User: This patch of a bacterial endonuclease poses a mixed problem: acidic, basic and aromatic side chains sit close together, so a binder must match opposite charges and also cover flat, greasy rings. The binder here is a nanobody, with both chains numbered straight through from the first residue.
The target endonuclease: MYFVYILRSRKDNNVYIGITSDIERRLKQHNSGKNLSTKYRTPFDLIYSEKTENRVDARNREKYFKSGVGREWIRDNMRP
The starting nanobody: QVQLQESGGGVVGPGGSLRLACAFSGRDFSNFDMAWFRQTPGEERDFVAAISSKSGKTSYGDFVEGRFTITRDNAKNTVNLQMNFLKPEDTADYYCAAFSSRYIGTSTIYWGQGTQVTVSS

The predicted pose of the binder on its target:
């Protein structure tokens, strides 16, 4: 039902972490340039997603991924 | 099956200290990144601290400001949160969480039942 997803910007090679109920729609929104927080970092590739049981779990997983420990996990488990 | 049990919460005056403990029951504790979150009624949980299973790296929420220290003991399957210089705004339910470090695709966060910390004048 809900997902935590990770994008990598082709422009700056840094990641963006978010949650959504619809990954396909959300990725299109980011790459269309309509999202102010990512407008100048497009295009993005989806490099990771995982399903969570609900939005609350997705939100807390997102908070973990944004921590230094979570970012270490991303670096160690995601392809460059 | 993973189960987490927090302890060590209580009532303390401003500037005081408390040490929270989280007992992990289950296989493969060394494959879990462990974390503490806190929650006040009606709010989302806030990230407090995490400790990596692989490297032992630690991370803290900005509001911690060097006052808390997370540690883990893989021999005892425990995680601790040393809390110093406590402030009234630190009053919350504190939850231990376990995140599998090797799982990709679908995830479950394992949560304890929480332990209450109250900082009052």
């Amino acid at each position: 039902m809900y997902f935590v997803y990770i994008l990598r910007s082709r422009k700056d090679n840094n990641v963006y972490i978010g949650i959504t109920s619809d990954i396909e729609r959300r990725l299109k929104q980011h790459n269309s340039g309509k999202n102010l927080s990512t407008k100048y970092r497009t295009p993005f590739d989806l490099i990771y997603s995982e399903k969570t049981e609900n939005r609350v779990d997705a939100r807390n997983r997102e908070k973990y991924f944004k921590s230094g420990v979570g970012r270490e996990w991303i670096r160690d488990n995601m392809r460059p | 099956q993973v189960q987490l049990q927090e302890s060590g919460g209580g009532v303390v005056g401003p500037g005081g200290s408390l040490r929270l403990a989280c007992a992990f029951s289950g296989r493969d504790f060394s494959n879990f990144d462990m974390a503490w979150f806190r929650q006040t009624p009606g709010e989302e949980r806030d990230f407090v601290a995490a400790i990596s299973s692989k490297s032992g790296k630690t991370s803290y929420g900005d509001f911690v400001e060097g006052r808390f220290t997370i540690t883990r003991d893989n021999a005892k399957n425990t995680v601790n949160l040393q809390m110093n210089f406590l402030k009234p705004e630190d009053t919350a339910d504190y939850y231990c969480a376990a995140f599998s470090s090797r799982y990709i695709g679908t995830s479950t966060i394992y949560w304890g039942q929480g332990t209450q910390v109250t900082v009052s004048s």
What does the nanobody have to work with?

Expert: On the target, E50, E72 and D76 carry negative charge, R55, R59, R61 and K63 carry positive charge, and Y48, Y64 and W73 offer aromatic surface. The nanobody meets them with CDR2, CDR3 and part of its framework. The structures and the outcomes discussed here are all computed, with each predicted interface scored, and nothing is measured; whether any design really binds is unknown. Each mutant is compared with the working design, and a replacement is kept only if it comes out ahead.

User: Start in CDR3, with R102M. What does swapping a charged side chain for a nonpolar one do?

Expert: It scores level with the working design, so R102 stays. R102 only grazes the target's W73, and M102 has no steady contact at all. With so little at stake in either form, this position probably matters little.

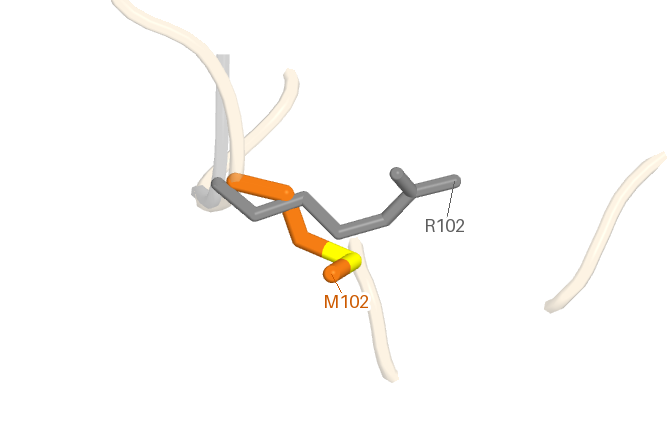
R102M, with the old side chain in gray and the new one in orange; no target residue is close enough to be drawn in blue. Only one of the repeated predictions is pictured each time, with dashes for its possible hydrogen bonds; the description keeps to bonds found in a majority of the models.

User: Next door is Y103. What about Y103P?

Expert: This mutant comes out ahead in the prediction, and P103 enters the working design. Y103 makes only slight contact with the target's Y48 and W73, whereas P103 rests firmly against both and also reaches N77. A compact, nonpolar ring probably suits this aromatic surface.

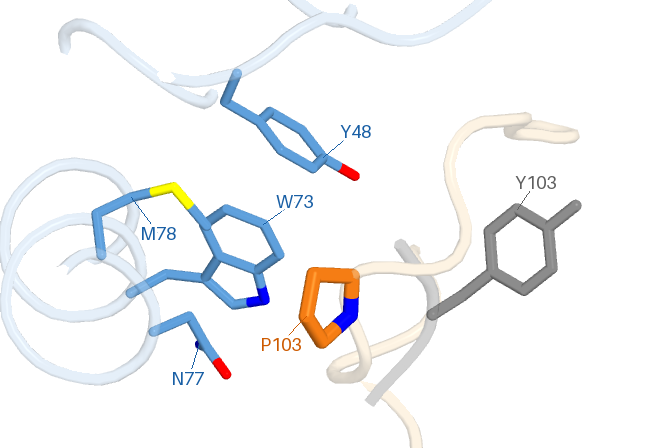
Y103P beside the target's Y48, W73, N77 and M78.

User: Now CDR2. K54R keeps the positive charge; does the change of side chain matter?

Expert: Yes, the mutant is predicted to bind more tightly, and R54 is carried forward. K54 hardly meets the target's D76, while R54 lies against it and forms a salt bridge. Opposite charges explain the attraction, though not why arginine outdoes lysine. The backbone of S100 also gains a hydrogen bond to W73, so the side chain may not deserve all the credit.

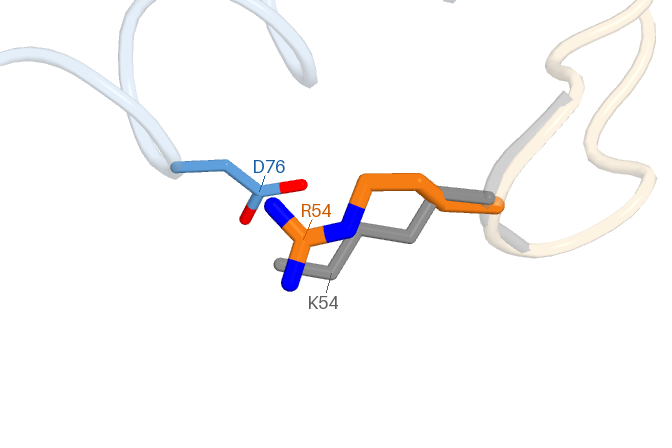
K54R beside the target's D76.

User: Back in CDR3, S101 sits near W73. What happens in S101A, without the hydroxyl?

Expert: The prediction puts it on a par with the working design, and S101 is retained. The residue's backbone hydrogen bond to the target's W73 survives, which suggests that the serine hydroxyl is not essential. Elsewhere, R54 loses its packing against D76.

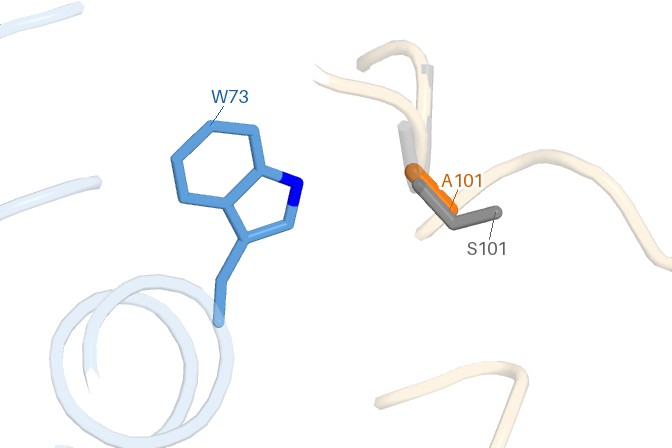
S101A beside the target's W73.

User: And S101V, which is larger and still nonpolar?

Expert: Again there is no clear change, and S101 remains. V101 keeps the backbone bond to the target's W73 and adds side-chain contact with it. R54 gains a salt bridge to E72, and S59 a hydrogen bond to the backbone of G68. Against that, S100 loses its bond to W73, P103 its contact with N77, and I109 its contact with D57. These gains and losses may offset one another.

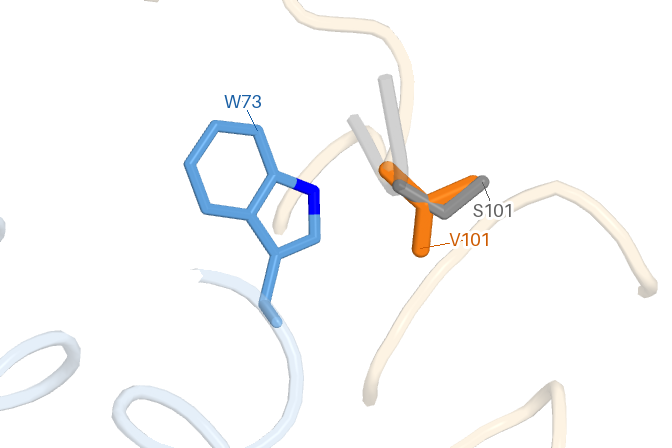
S101V beside the target's W73.

User: F99 is another CDR3 residue. How does F99A fare?

Expert: It scores below the working design, so F99 stays. F99 covers the target's R61 and Y64; A99 just brushes R61. The backbone pairings of G105 and S107 with K51 also disappear, as does R54's packing on D76, despite new contacts from A50 to Y64 and W111 to D57. Alanine is probably too small to fill this place.

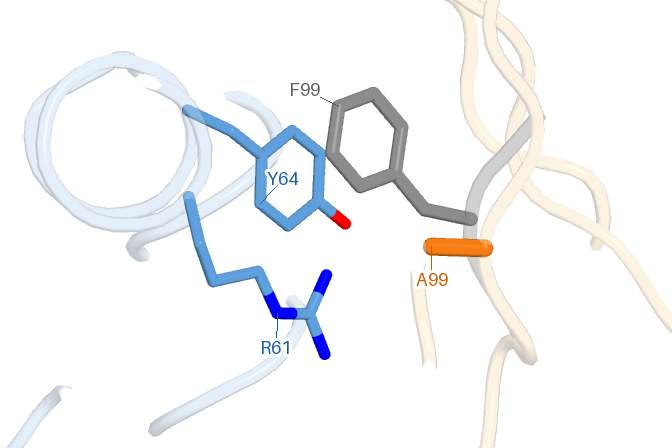
F99A beside the target's R61 and Y64.

User: In CDR2, what does K57P do?

Expert: It is predicted to bind much more weakly, and K57 is kept. K57 lies along the target's G68, V69 and E72, though its charge is close to the like charge of R75. P57 retains only the contact with E72. S52 and S55 both lose their hydrogen bonds to E72, and R54 its packing on D76. Proline's rigid ring may disturb the loop around it.

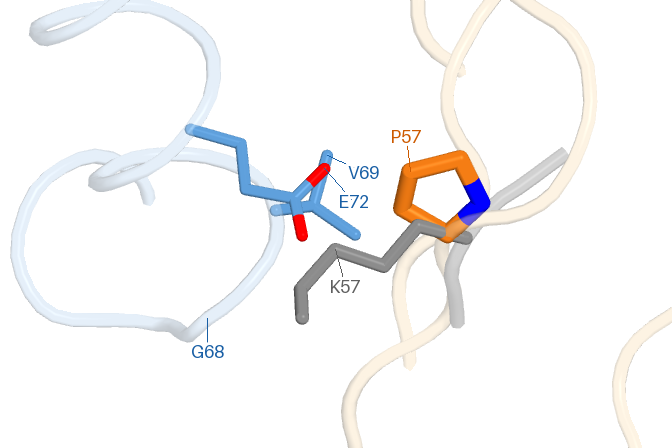
K57P beside the target's G68, V69 and E72.

User: Return to position 101. What about an acidic side chain, S101E?

Expert: The replacement is computed to be unfavorable, so serine remains. E101 gives up the backbone bond to the target's W73 and merely skims that residue. S100 loses its bond to W73 too, and P103 its contacts with Y48 and N77. A charged side chain is probably a poor match for the nonpolar ring of W73.

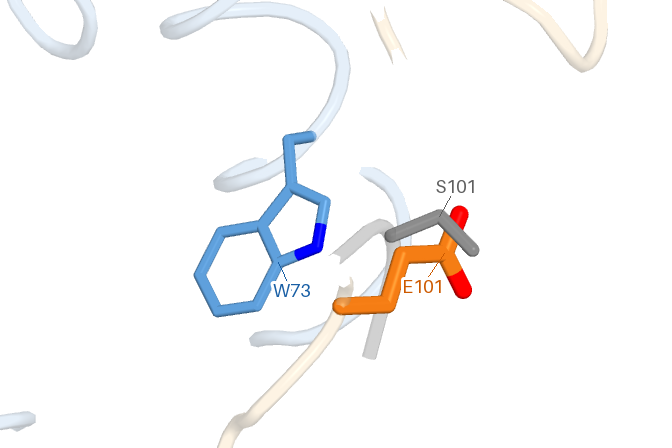
S101E beside the target's W73.

User: T106I trades a polar CDR3 side chain for a greasy one. What is its effect?

Expert: The score is essentially unchanged, and T106 stays. T106 makes marginal contact with the target's K51, and I106 makes equally marginal contact with E50 and K51. S100 loses its bond to W73, yet the prediction hardly shifts. A side chain so lightly engaged probably has little influence.

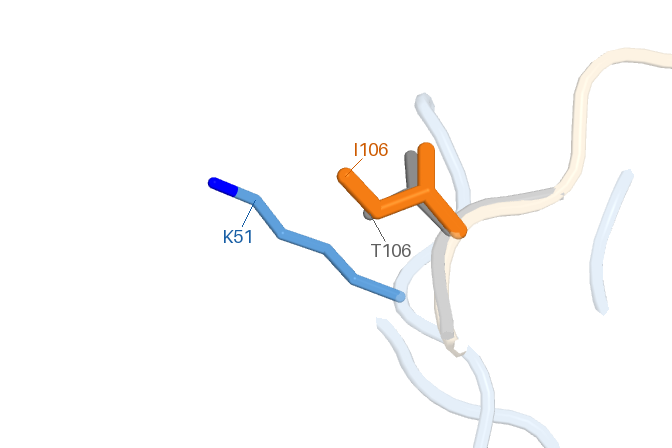
T106I beside the target's K51.

User: What if position 99 carries a charge, as in F99K?

Expert: This mutant falls far behind in the prediction, and F99 is retained. The model does not settle on a reliable arrangement, so the new contacts cannot be read. F99 lies against the target's R61 and Y64; a positive charge placed near R61 would probably be repelled.

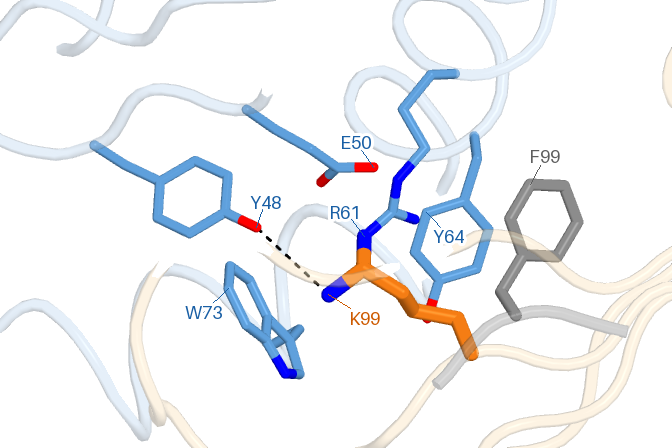
F99K in the region of the target's Y48, E50, R61, Y64 and W73.

User: S101F puts an aromatic ring near W73. Does that help?

Expert: No, it scores below the working design, even though F101 touches the target's R61, Y64, F65 and W73. S101's backbone bond to W73 is gone, S100's shifts from W73 to R61, and P103 loses W73 and N77. T106 gains contact with T52, and S107 with R61. The ring's bulk probably forces neighboring residues to rearrange.

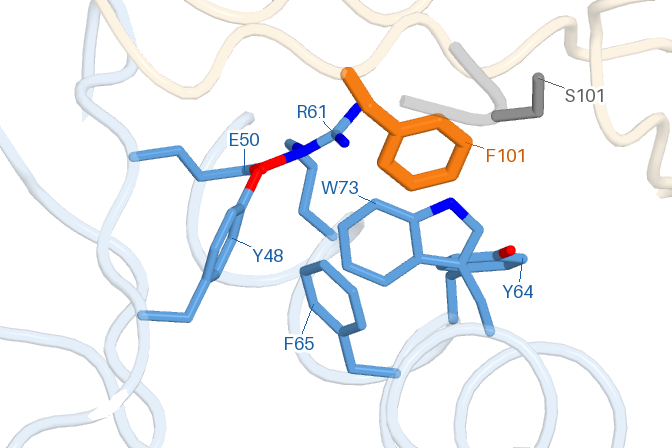
S101F beside the target's Y48, E50, R61, Y64, F65 and W73, with the old binder laid onto the new pose.

User: And T58A, in CDR2?

Expert: It comes out neither ahead nor behind, so T58 stays. Both T58 and A58 make only passing contact with the target's V69, which fits a minor role for this side chain. K57 loses its packing on G68 and E72, and S100 its bond to W73; the contacts do not explain why the score holds despite this.

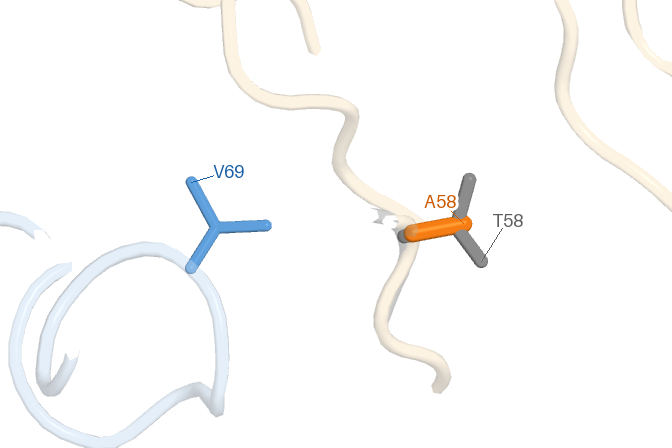
T58A beside the target's V69.

User: One residue along is S59. What does S59L do?

Expert: It is computed to be strongly unfavorable, and S59 remains. S59 hydrogen-bonds to the target's S67 and to the backbone of V69, and sits against G68. For L59 the model offers no dependable placement. Leucine's side chain cannot form hydrogen bonds, which probably counts against it here.

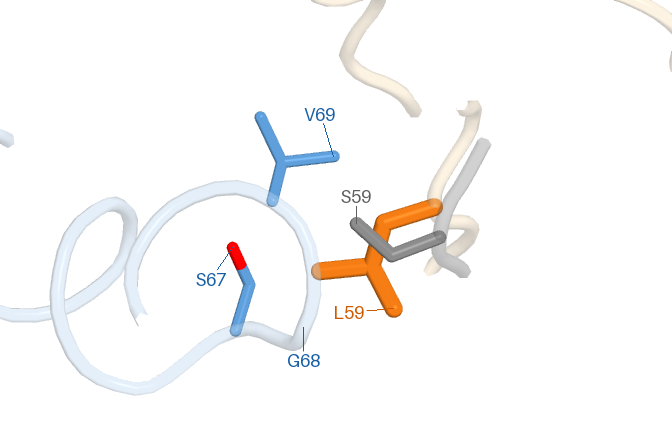
S59L beside the target's S67, G68 and V69.

User: Try the same kind of exchange at S52: S52L.

Expert: The predicted binding is far weaker, and S52 is kept. S52 hydrogen-bonds to the target's E72; L52 rests on V69 instead. K57 gains a salt bridge with E72, A50 touches Y64 and S59 packs on V69, but D33 loses Y64, F37 loses K63 and A50 loses V69. A greasy side chain probably cannot replace a polar partner for E72.

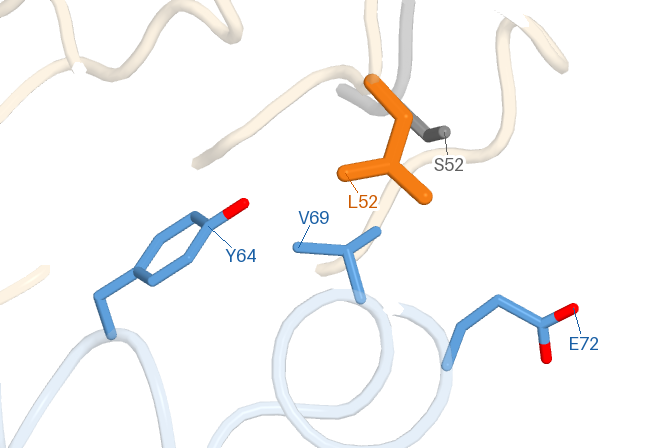
S52L beside the target's Y64, V69 and E72.

User: S55 also meets E72. What about S55R, which brings a positive charge?

Expert: The mutant matches the working design without passing it, so S55 stays. S55 hydrogen-bonds to the target's E72, while R55 forms salt bridges with E72 and D76. S59 also gains a bond to the backbone of G68. Opposite charge plainly suits this acidic spot, but the contacts do not show why the score fails to rise.

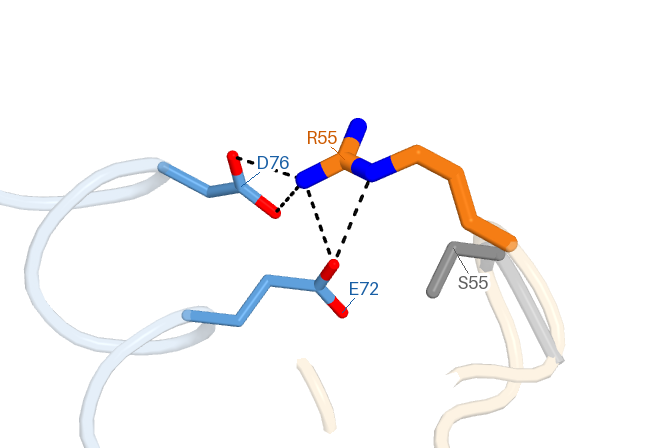
S55R beside the target's E72 and D76.

User: G105W is a drastic change in size, in CDR3. How does it score?

Expert: About the same, and G105 is retained. Both residues pair with the target's K51 through their backbones, and I104 gains a backbone hydrogen bond to Y48. The large W105 side chain adds no listed contact of its own, which may be why little changes.

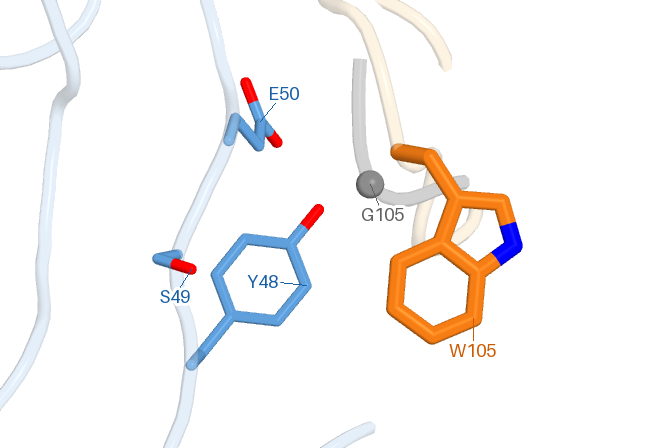
G105W beside the target's Y48, S49 and E50.

User: A50P, in CDR2?

Expert: There is no real difference, so A50 remains. A50 sits on the target's V69, and P50 covers both V69 and Y64. F47 reaches K63 and Y64, and R54 bonds to N77, while F37 loses K63 and S100 loses W73. The mixed changes may cancel out.

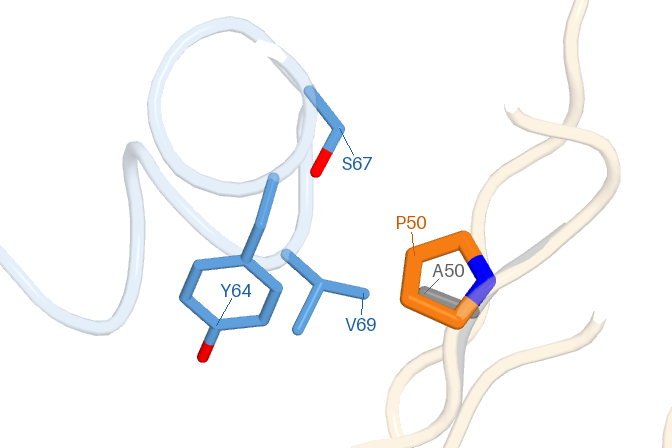
A50P beside the target's Y64, S67 and V69.

User: Position 99 once more: F99I, nonpolar but not aromatic.

Expert: This mutant scores above the working design, and I99 is carried forward. I99 keeps contact with the target's Y64 but gives up R61. D33's packing on Y64, F37's on K63 and G105's pairing with K51 are lost as well, so the contact changes alone do not explain the gain. Isoleucine may offer a useful middle size, with nonpolar surface that alanine lacks and no charge like lysine's.

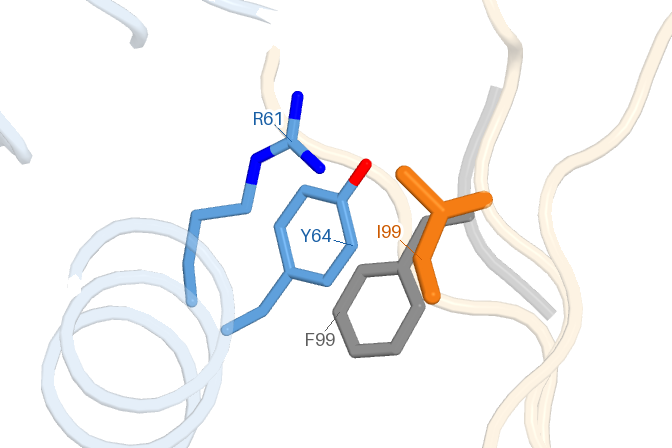
F99I beside the target's R61 and Y64.

User: And S107F, also in CDR3?

Expert: It drops far behind in the prediction, and S107 stays. S107 hydrogen-bonds to the target's E50, lies against E50 and R61, and pairs with K51 through its backbone. F107 only skims E50, K51, T52 and R61, although D33 regains contact with Y64. Phenylalanine cannot supply the lost side-chain hydrogen bond, and its bulk probably does not fit.

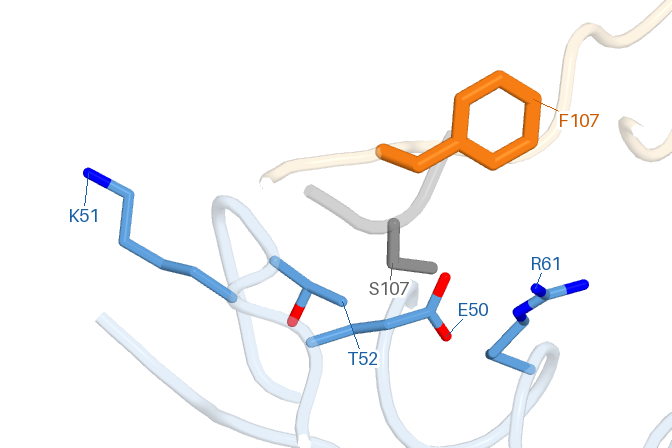
S107F beside the target's E50, K51, T52 and R61.

User: Which design is best overall, then?

Expert: The one carrying K54R/F99I/Y103P, which is predicted to bind far more tightly than the starting nanobody.
The best design: QVQLQESGGGVVGPGGSLRLACAFSGRDFSNFDMAWFRQTPGEERDFVAAISSRSGKTSYGDFVEGRFTITRDNAKNTVNLQMNFLKPEDTADYYCAAISSRPIGTSTIYWGQGTQVTVSS

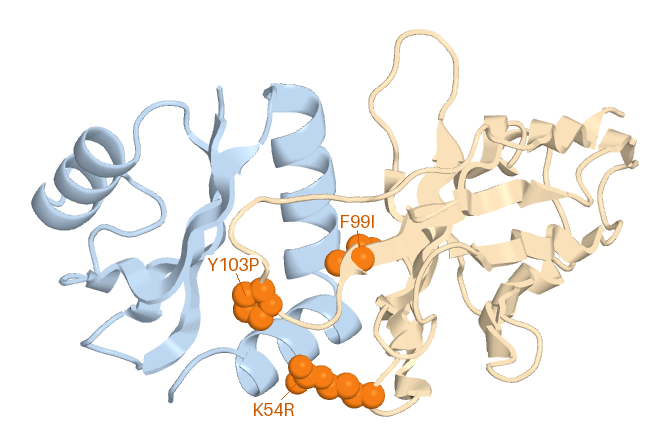
The whole final complex, with the target in pale blue, the binder in pale orange and the side chains that differ from the start as orange spheres.

User: What does this target want from a binder?

Expert: In CDR2, the predictions favor polar or positive side chains facing the target's acidic E72 and D76: arginine at 54, a small hydrogen-bonding residue at 52, and serine or arginine at 55. K57 and S59 are best left alone, since proline at 57 and leucine at 59 are both heavily penalized.

In CDR3, position 99 wants a mid-sized nonpolar side chain against the target's Y64; alanine falls short and lysine does much worse. Proline at 103 suits the surface formed by Y48, W73 and N77. Position 101 works mainly through its backbone bond to W73: serine, alanine and valine score alike, while glutamate and phenylalanine score lower. S107 should stay small and polar to hold E50.

Positions 50, 58, 102, 105 and 106 each tolerate the one replacement tried, so they offer less to gain on this evidence. In the framework, E44 forms predicted salt bridges with the target's R55, R59 and K63, a sensible pairing to preserve, though no replacement tests it. Above all, the predictions warn against trading a hydrogen-bonding serine for a greasy side chain, and against assuming that more contact means a better score.